The starting design was a helical minibinder of 65 residues that had no well-defined position against its target, a phage tail assembly protein from Chitinibacteraceae. Binding was never measured; every structure and effect described here was computed by structure prediction.

Target sequence: MAEVTKDAKSGGETNSGQSLIKRLMYGVEFDGKLHSEFDLRLPTMGDNIAVFQALPEASGMEVHVSVIARCLTRLGEIPVDVLSSPGWLAERLVDDDYDLLSAAILEAKKKRKEQNSASLVSDATI

Starting binder sequence: MSRAERILRILDEIEREMPGWEFFRPIMDSMRAALRANGELSPEAELLFELFARRYERERGRRLQ

This is the structural model for those sequences.
């Protein structure tokens, strides 16, 4: 009786049924620890509207970071409600990691588009 | 000319003249695609475009960034 468990919950880059594990280069400090592993959902029109309305005087860059923050379904062990606090991530995200997250969103859009054009394999590594 | 053409022109202005807007290029491209396909934006896209345009005019008027 063999059981296979694919439990890559944290700490590692694995090819076990997930798209490439995404990690920040520098990480975000929270509660005395650096948090680096992340996952994203795609931004919606509603995400953009909410951030532009909540931060009417923020720069375009701060607005974009705040949209990304709404889209982070996971960043290490940081609670999602902390991540989504307006401006919280923008104050703590290293500039190279912002570039990384921006690219990750574009890559996620590309993959979703490819999946939509072909049969989707939503729970497997892309 | 048409409203769609005016929106397209403003989106091009924003992308060309305001550094920091390149990360909104994908959503602006989505707006362009909708305008070309349907001649108009959805109500949510219209709202977002108005927020873009208003912020663009504010930033352009300030020119201190």
């Amino acid at each position: 009786m063999a059981e296979v468990t694919k439990d890559a919950k944290s700490g590692g880059e694995t090819n076990s049924g997930q798209s490439l594990i995404k990690r920040l280069m520098y990480g975000v400090e929270f509660d005395g620890k650096l948090h680096s592993e992340f996952d994203l959902r795609l931004p919606t029109m509603g995400d953009n509207i909410a951030v532009f309305q909540a931060l009417p005087e923020a720069s375009g860059m701060e607005v974009h970071v705040s949209v990304i923050a709404r889209c982070l379904t996971r960043l290490g062990e940081i609670p999602v409600d902390v991540l989504s606090s307006p401006g919280w991530l923008a104050e703590r995200l290293v500039d190279d990691d912002y570039d990384l997250l921006s690219a990750a969103i574009l890559e996620a859009k590309k993959k979703r588009k490819e999946q939509n054009s072909a049969s989707l394999v939503s729970d497997a590594t892309i | 000319m048409s409203r769609a053409e005016r929106i397209l022109r403003i989106l091009d202005e924003i992308e060309r003249e305001m550094p920091g807007w390149e990360f909104f290029r994908p959503i602006m491209d989505s707006m362009r695609a909708a305008l070309r396909a349907n001649g108009e934006l959805s109500p949510e896209a219209e709202l977002l475009f108005e927020l873009f345009a208003r912020r663009y005019e504010r930033e352009r008027g300030r020119r201190l960034q």

Each mutant was made from, and compared with, the best design up to that point, called the reference. All mutations were in the binder.

Our model estimated that Phe23→Leu, in helix 2, diminished binding. An aromatic ring gave way to a smaller aliphatic group, but neither design could be placed reliably on the target, so no contact could account for the difference.

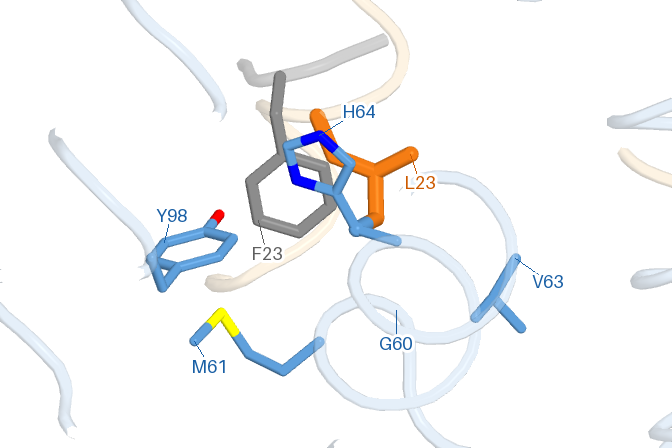
Phe23→Leu, with the old side chain in gray, the new one in orange, and target Gly60, Met61, Val63, His64 and Tyr98 in blue. Only one of the repeated predictions is pictured each time, with dashes for its possible hydrogen bonds; some don't hold up in repeat predictions, and the text doesn't count them.

With Trp21→Met, also in helix 2, the predicted interface was far better than that of the starting design, and this mutant became the reference. The binder now took up a definite position, with helices 2 and 3 against the target. Met21 itself made no persistent contact, so the benefit may have been indirect: a flexible side chain perhaps allowed an arrangement that the bulky indole had obstructed.

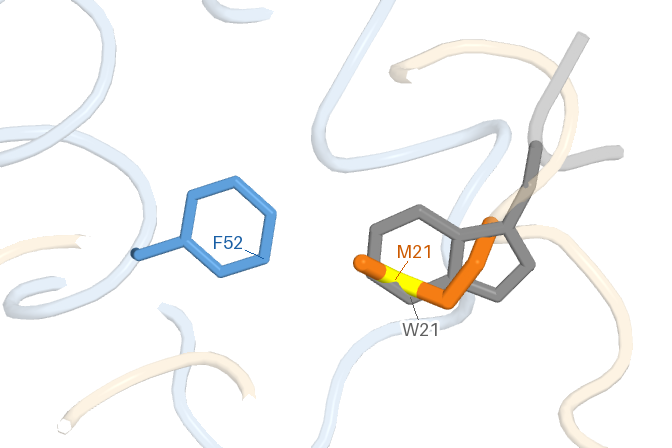
Trp21→Met, shown with target Phe52.

Under Ile27→Leu, Glu44→Tyr, Leu48→Val and Leu51→Thr together, the interface was predicted to become far weaker. In the reference, binder Ile27 touched target Asn48, while Glu44, Leu48 and Leu51 of binder helix 3 covered a helical stretch of the target comprising Met45, Asn48, Ile49, Phe52 and Gln53. The mutant had no settled position. Shortening both leucines plausibly hollowed out this packing, although no single mutation could be blamed.

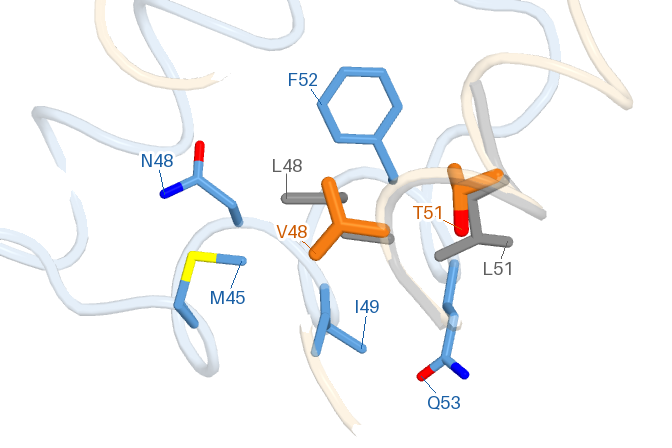
Leu48→Val and Leu51→Thr, overlaid on the reference pose, with target Met45, Asn48, Ile49, Phe52 and Gln53.

The modelled complex bearing Ile10→Ala, Met21→Trp, Leu47→Glu and Arg55→Phe was far looser than the reference, and its geometry became uncertain. Binder Ile10 and Met21 had made no lasting target contact, whereas Leu47 had rested on target Ile49 and Arg55 had hydrogen-bonded to a target loop. Because the set also undid the earlier gain at position 21, several causes were possible.

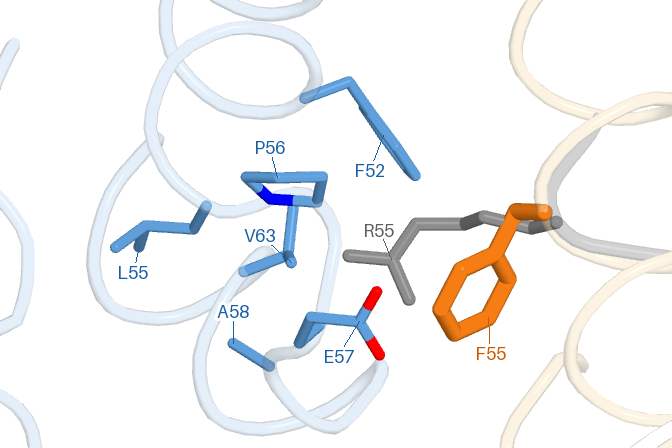
Arg55→Phe, overlaid on the reference pose, with target Phe52, Leu55, Pro56 and Ala58.

Our model estimated that Arg55→Ile alone greatly diminished binding. From helix 3, the arginine had lain against target Phe52 and Pro56 and hydrogen-bonded to the backbone of target Leu55, Pro56 and Ala58. Isoleucine is shorter and has no side-chain donors, and the mutant could not be placed reliably, suggesting that those bonds anchored the binder.

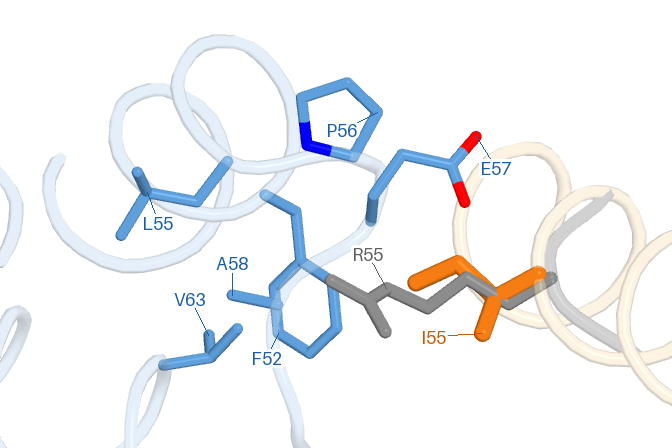
Arg55→Ile, overlaid on the reference pose, beside target Phe52 and the loop from Leu55 to Ala58.

The computed interface for Phe24→Tyr, Leu47→Val, Phe52→Tyr and Arg58→His was far worse than that of the reference, with no clear docking position. Binder Phe24 had nestled among target Phe52, Gly60, Val63 and His64, where an added hydroxyl might be hard to bury. However, binder Leu47 had also touched target Ile49, binder Phe52 had met target Phe52, and binder Arg58 had engaged target Pro56 and Glu57, so the cause remained unresolved.

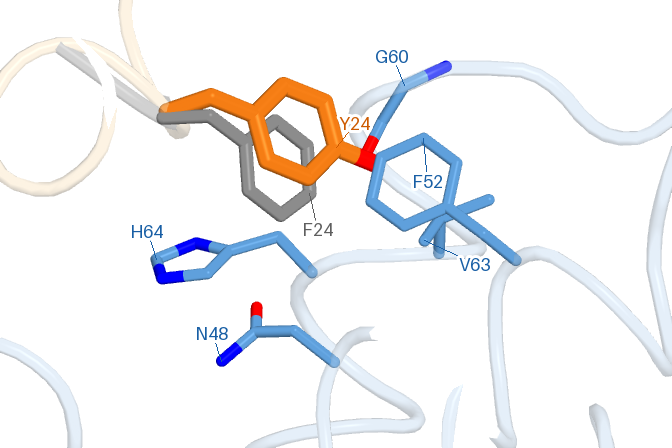
Phe24→Tyr, overlaid on the reference pose, among target Asn48, Phe52, Gly60, Val63 and His64.

Under Phe52→Ile, in helix 3, the interface was expected to become weaker. Both the old and new side chains touched the target's own Phe52. The contact therefore survived, but a branched aliphatic group probably met that ring less fully than a broad aromatic one.

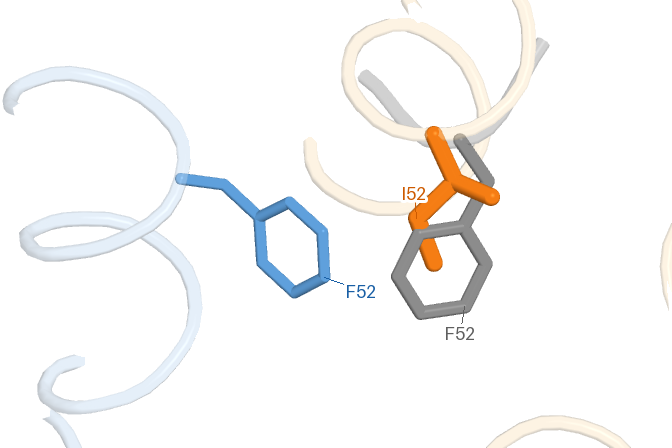
Binder Phe52→Ile beside target Phe52.

The complex bearing Ala45→Gly was predicted to be looser than the reference. Either residue only grazed target Met45, so the contacts explained little. Glycine favors helices much less than alanine does, and it may have destabilized binder helix 3.

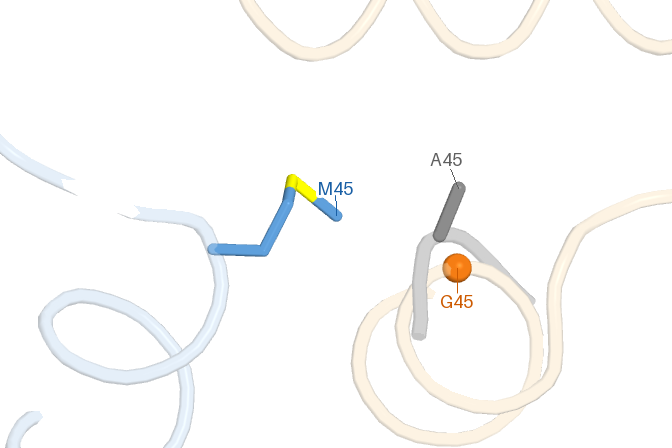
Ala45→Gly beside target Met45.

Our model estimated that Arg58→Trp, in helix 3, diminished binding. The arginine had formed a hydrogen bond to the backbone of target Pro56 and a salt bridge with target Glu57. Tryptophan merely leaned on that glutamate, whose salt bridge with binder Arg62 also disappeared. Aromatic bulk appeared to be a poor substitute for positive charge beside this loop.

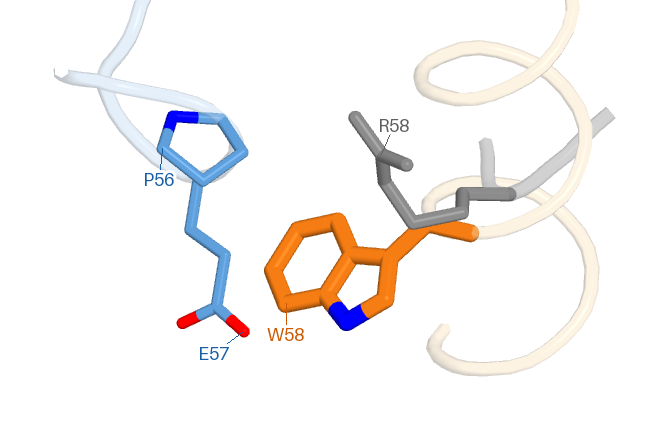
Arg58→Trp with target Pro56 and Glu57.

For Gly20→Glu, in the loop before helix 2, the modelled interface was worse than that of the reference. Glycine had brushed target Gly60 and Met61; glutamate pressed against Gly60 and hydrogen-bonded to its backbone, while binder Arg62 lost its salt bridge to target Glu57. The new bond may not have repaid the cost of restricting a flexible turn.

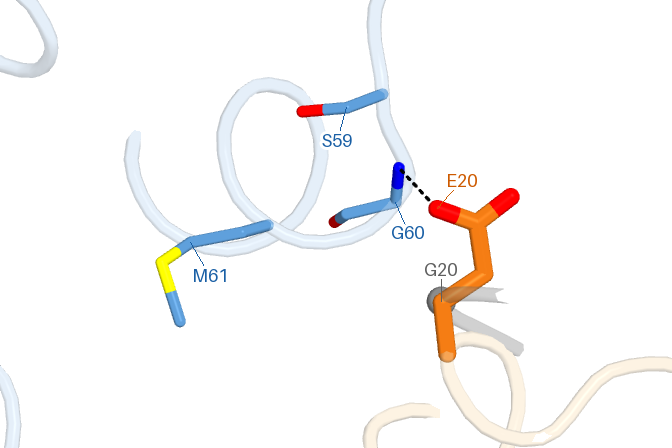
Gly20→Glu with target Ser59, Gly60 and Met61.

Under Glu44→Leu, the interface was predicted to weaken. The glutamate in helix 3 had lain across target Met45 and Ile49, whereas leucine kept only Ile49. A charged residue can pack through its methylene groups, and here its shape seemed to matter more than added hydrophobicity.

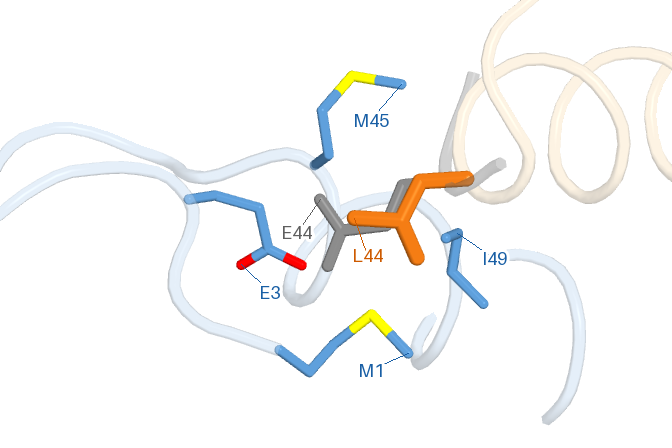
Glu44→Leu with target Met1, Glu3, Met45 and Ile49.

The complex bearing Phe23→Leu, now alongside Met21, was predicted to be tighter, and this mutant became the reference. Phenylalanine had contacted target Gly60, Met61, His64 and Tyr98. Leucine retained only Met61 and His64, and the bridge from binder Arg62 to target Glu57 was lost, so the contacts did not explain the gain. The same mutation had set back the starting design, showing that its effect depended on the surrounding sequence.

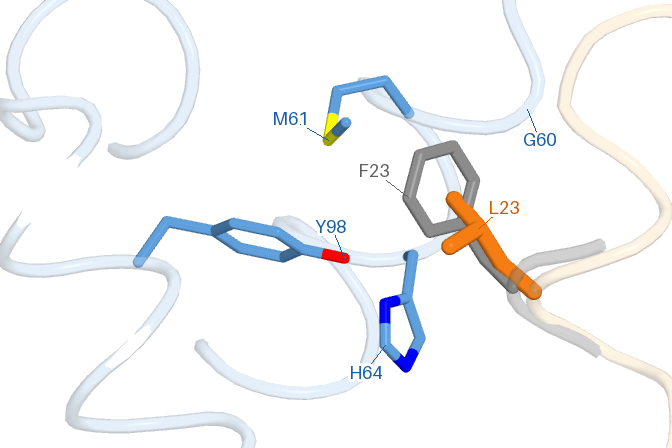
Phe23→Leu with target Gly60, Met61, His64 and Tyr98.

Our model estimated that Phe52→Trp left binding about the same, and the mutation was not kept. The larger ring still met target Phe52, and binder Arg62 regained its bridge to target Glu57. Taken with the isoleucine result, this suggested a preference for an aromatic side chain, with no reward for extra size.

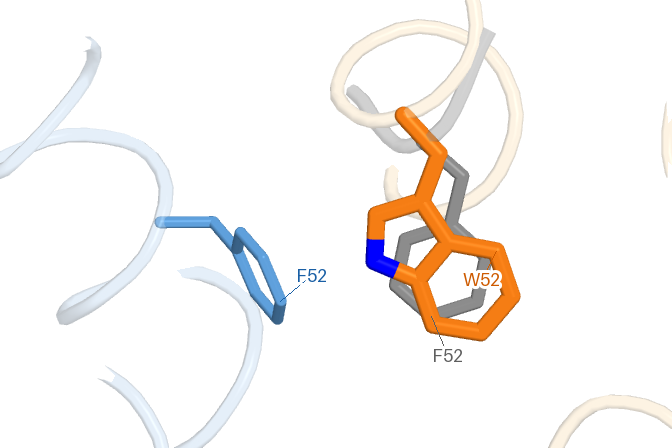
Binder Phe52→Trp beside target Phe52.

The predicted interface for Arg55→Asn was far worse than that of the reference. Arginine had touched target Phe52 and bonded to the backbone of target Leu55 and Ala58; without it, the binder again lacked a definite position. Asparagine can donate hydrogen bonds, so arginine's reach or charge was probably needed as well.

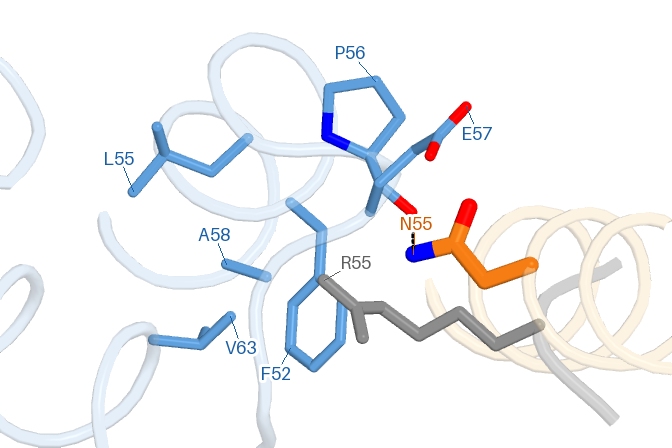
Arg55→Asn with target Phe52, Leu55, Pro56 and Ala58.

Under Phe24→Leu, in helix 2, the interface was expected to become far weaker. The ring had occupied the space among target Phe52, Gly60, Val63 and His64, and the mutant could no longer be docked with confidence. Unlike its neighbor at position 23, this phenylalanine apparently supplied a size and flatness that leucine could not replace.

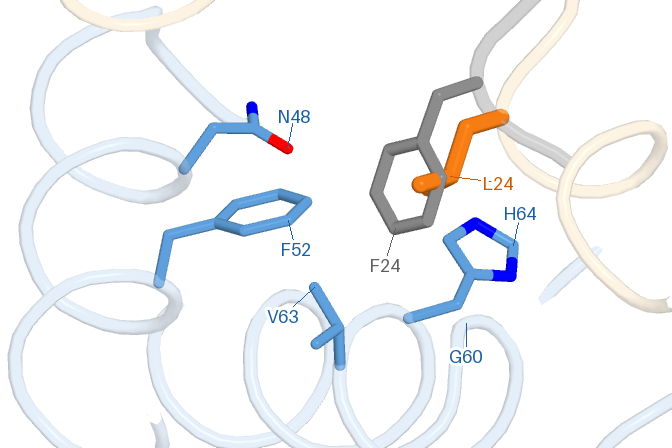
Phe24→Leu among target Asn48, Phe52, Gly60, Val63 and His64.

The modelled complex bearing Glu44→His was looser than the reference. Like leucine before it, histidine kept the contact with target Ile49 and gave up target Met45. The same loss with two chemically different replacements supported the idea that this position should reach both residues.

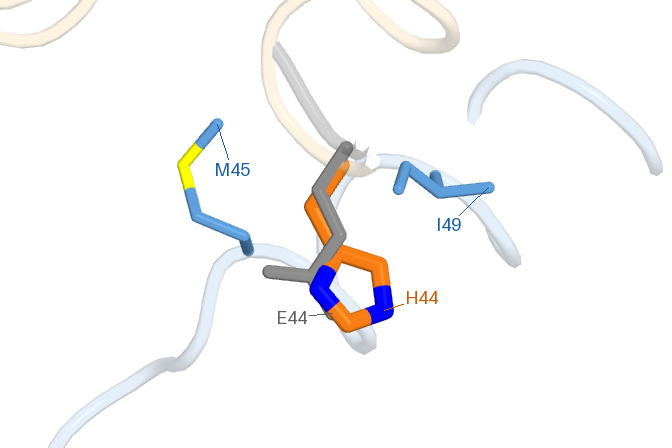
Glu44→His with target Met45 and Ile49.

Our model estimated that Ser30→Glu made little difference to binding, and the reference stood. Neither residue at this helix 2 position held a steady contact with the target, which probably explained why the added charge was tolerated.

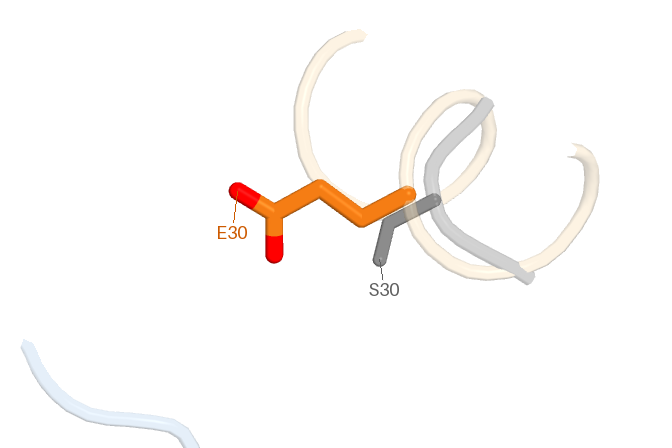
Ser30→Glu, with no target residue near enough to be drawn.

With Leu23→Tyr, Ala45→Gly, Leu47→Glu and Arg55→Tyr, the computed interface was far worse than that of the reference, and the binder's placement became unreliable. Binder Leu23 had contacted target Met61 and His64, Ala45 had grazed target Met45, and Leu47 had rested on target Ile49. Losing the bonds from Arg55 to the target loop could have sufficed, given the single mutants, but Ala45→Gly had also been unfavorable alone.

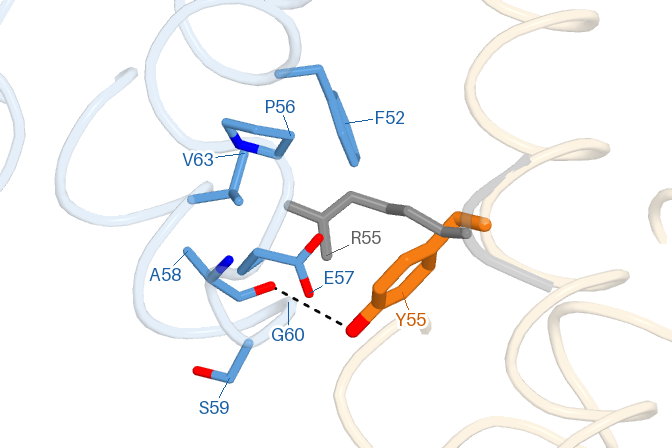
Arg55→Tyr with target Phe52, Val63 and the stretch from Pro56 to Gly60.

Under Leu8→Ile, Pro26→Asp, Ser30→Glu and Leu47→Gln, the interface was predicted to become stronger, and all four were kept. Binder positions 8 and 30 made no consistent target contact before or after. Asp26, unlike the proline, lightly touched target Leu106 and Lys109; Gln47 preserved the packing on target Ile49; and binder Arg62 again paired with target Glu57. Removing a proline from helix 2, or placing an acid near a lysine, may have helped, but no mutation could be credited individually.

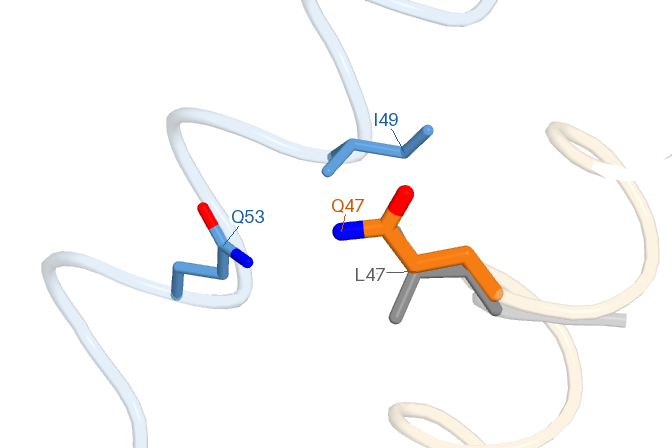
Leu47→Gln with target Ile49 and Gln53.

This mutant was the best design overall, with a confidently modelled interface and far better predicted binding than the start. It carried Leu8→Ile, Trp21→Met, Phe23→Leu, Pro26→Asp, Ser30→Glu and Leu47→Gln.

Final binder sequence: MSRAERIIRILDEIEREMPGMELFRDIMDEMRAALRANGELSPEAEQLFELFARRYERERGRRLQ

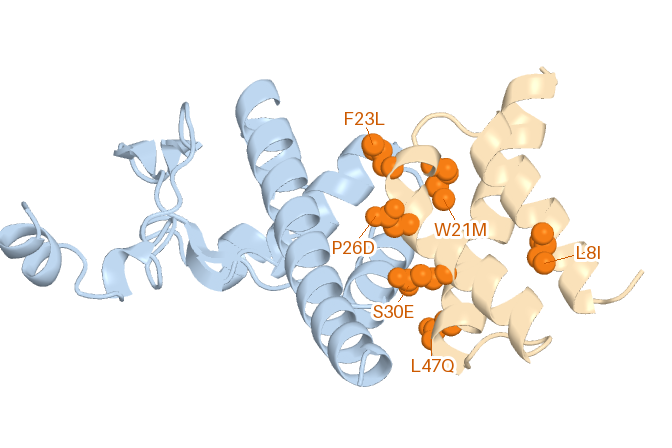
The final complex, with the target in pale blue, the binder in pale orange, and side chains that differ from the start as orange spheres.

The predictions favored a binder that surrounded target Phe52 with nonpolar side chains: phenylalanine at 24, an aromatic ring at 52, methionine at 21, which reached that residue in the final complex, and leucines at 48 and 51, although these two were never varied alone. Around this center, binder Leu23 suited target Met61 and His64 once Met21 was present, Ile27 met target Asn48, and Glu44 spanned target Met45 and Ile49. Either leucine or glutamine at 47 could rest on target Ile49.

At the target loop from Leu55 to Ala58, the predictions favored long, positively charged hydrogen-bond donors, above all binder Arg55 and then Arg58; the salt bridge from Arg62 came and went without tracking the outcome. They argued against replacing Arg55 or Arg58, shrinking binder Phe24 or Phe52, or placing tryptophan at 21, glutamate at 20, leucine or histidine at 44, or glycine at 45.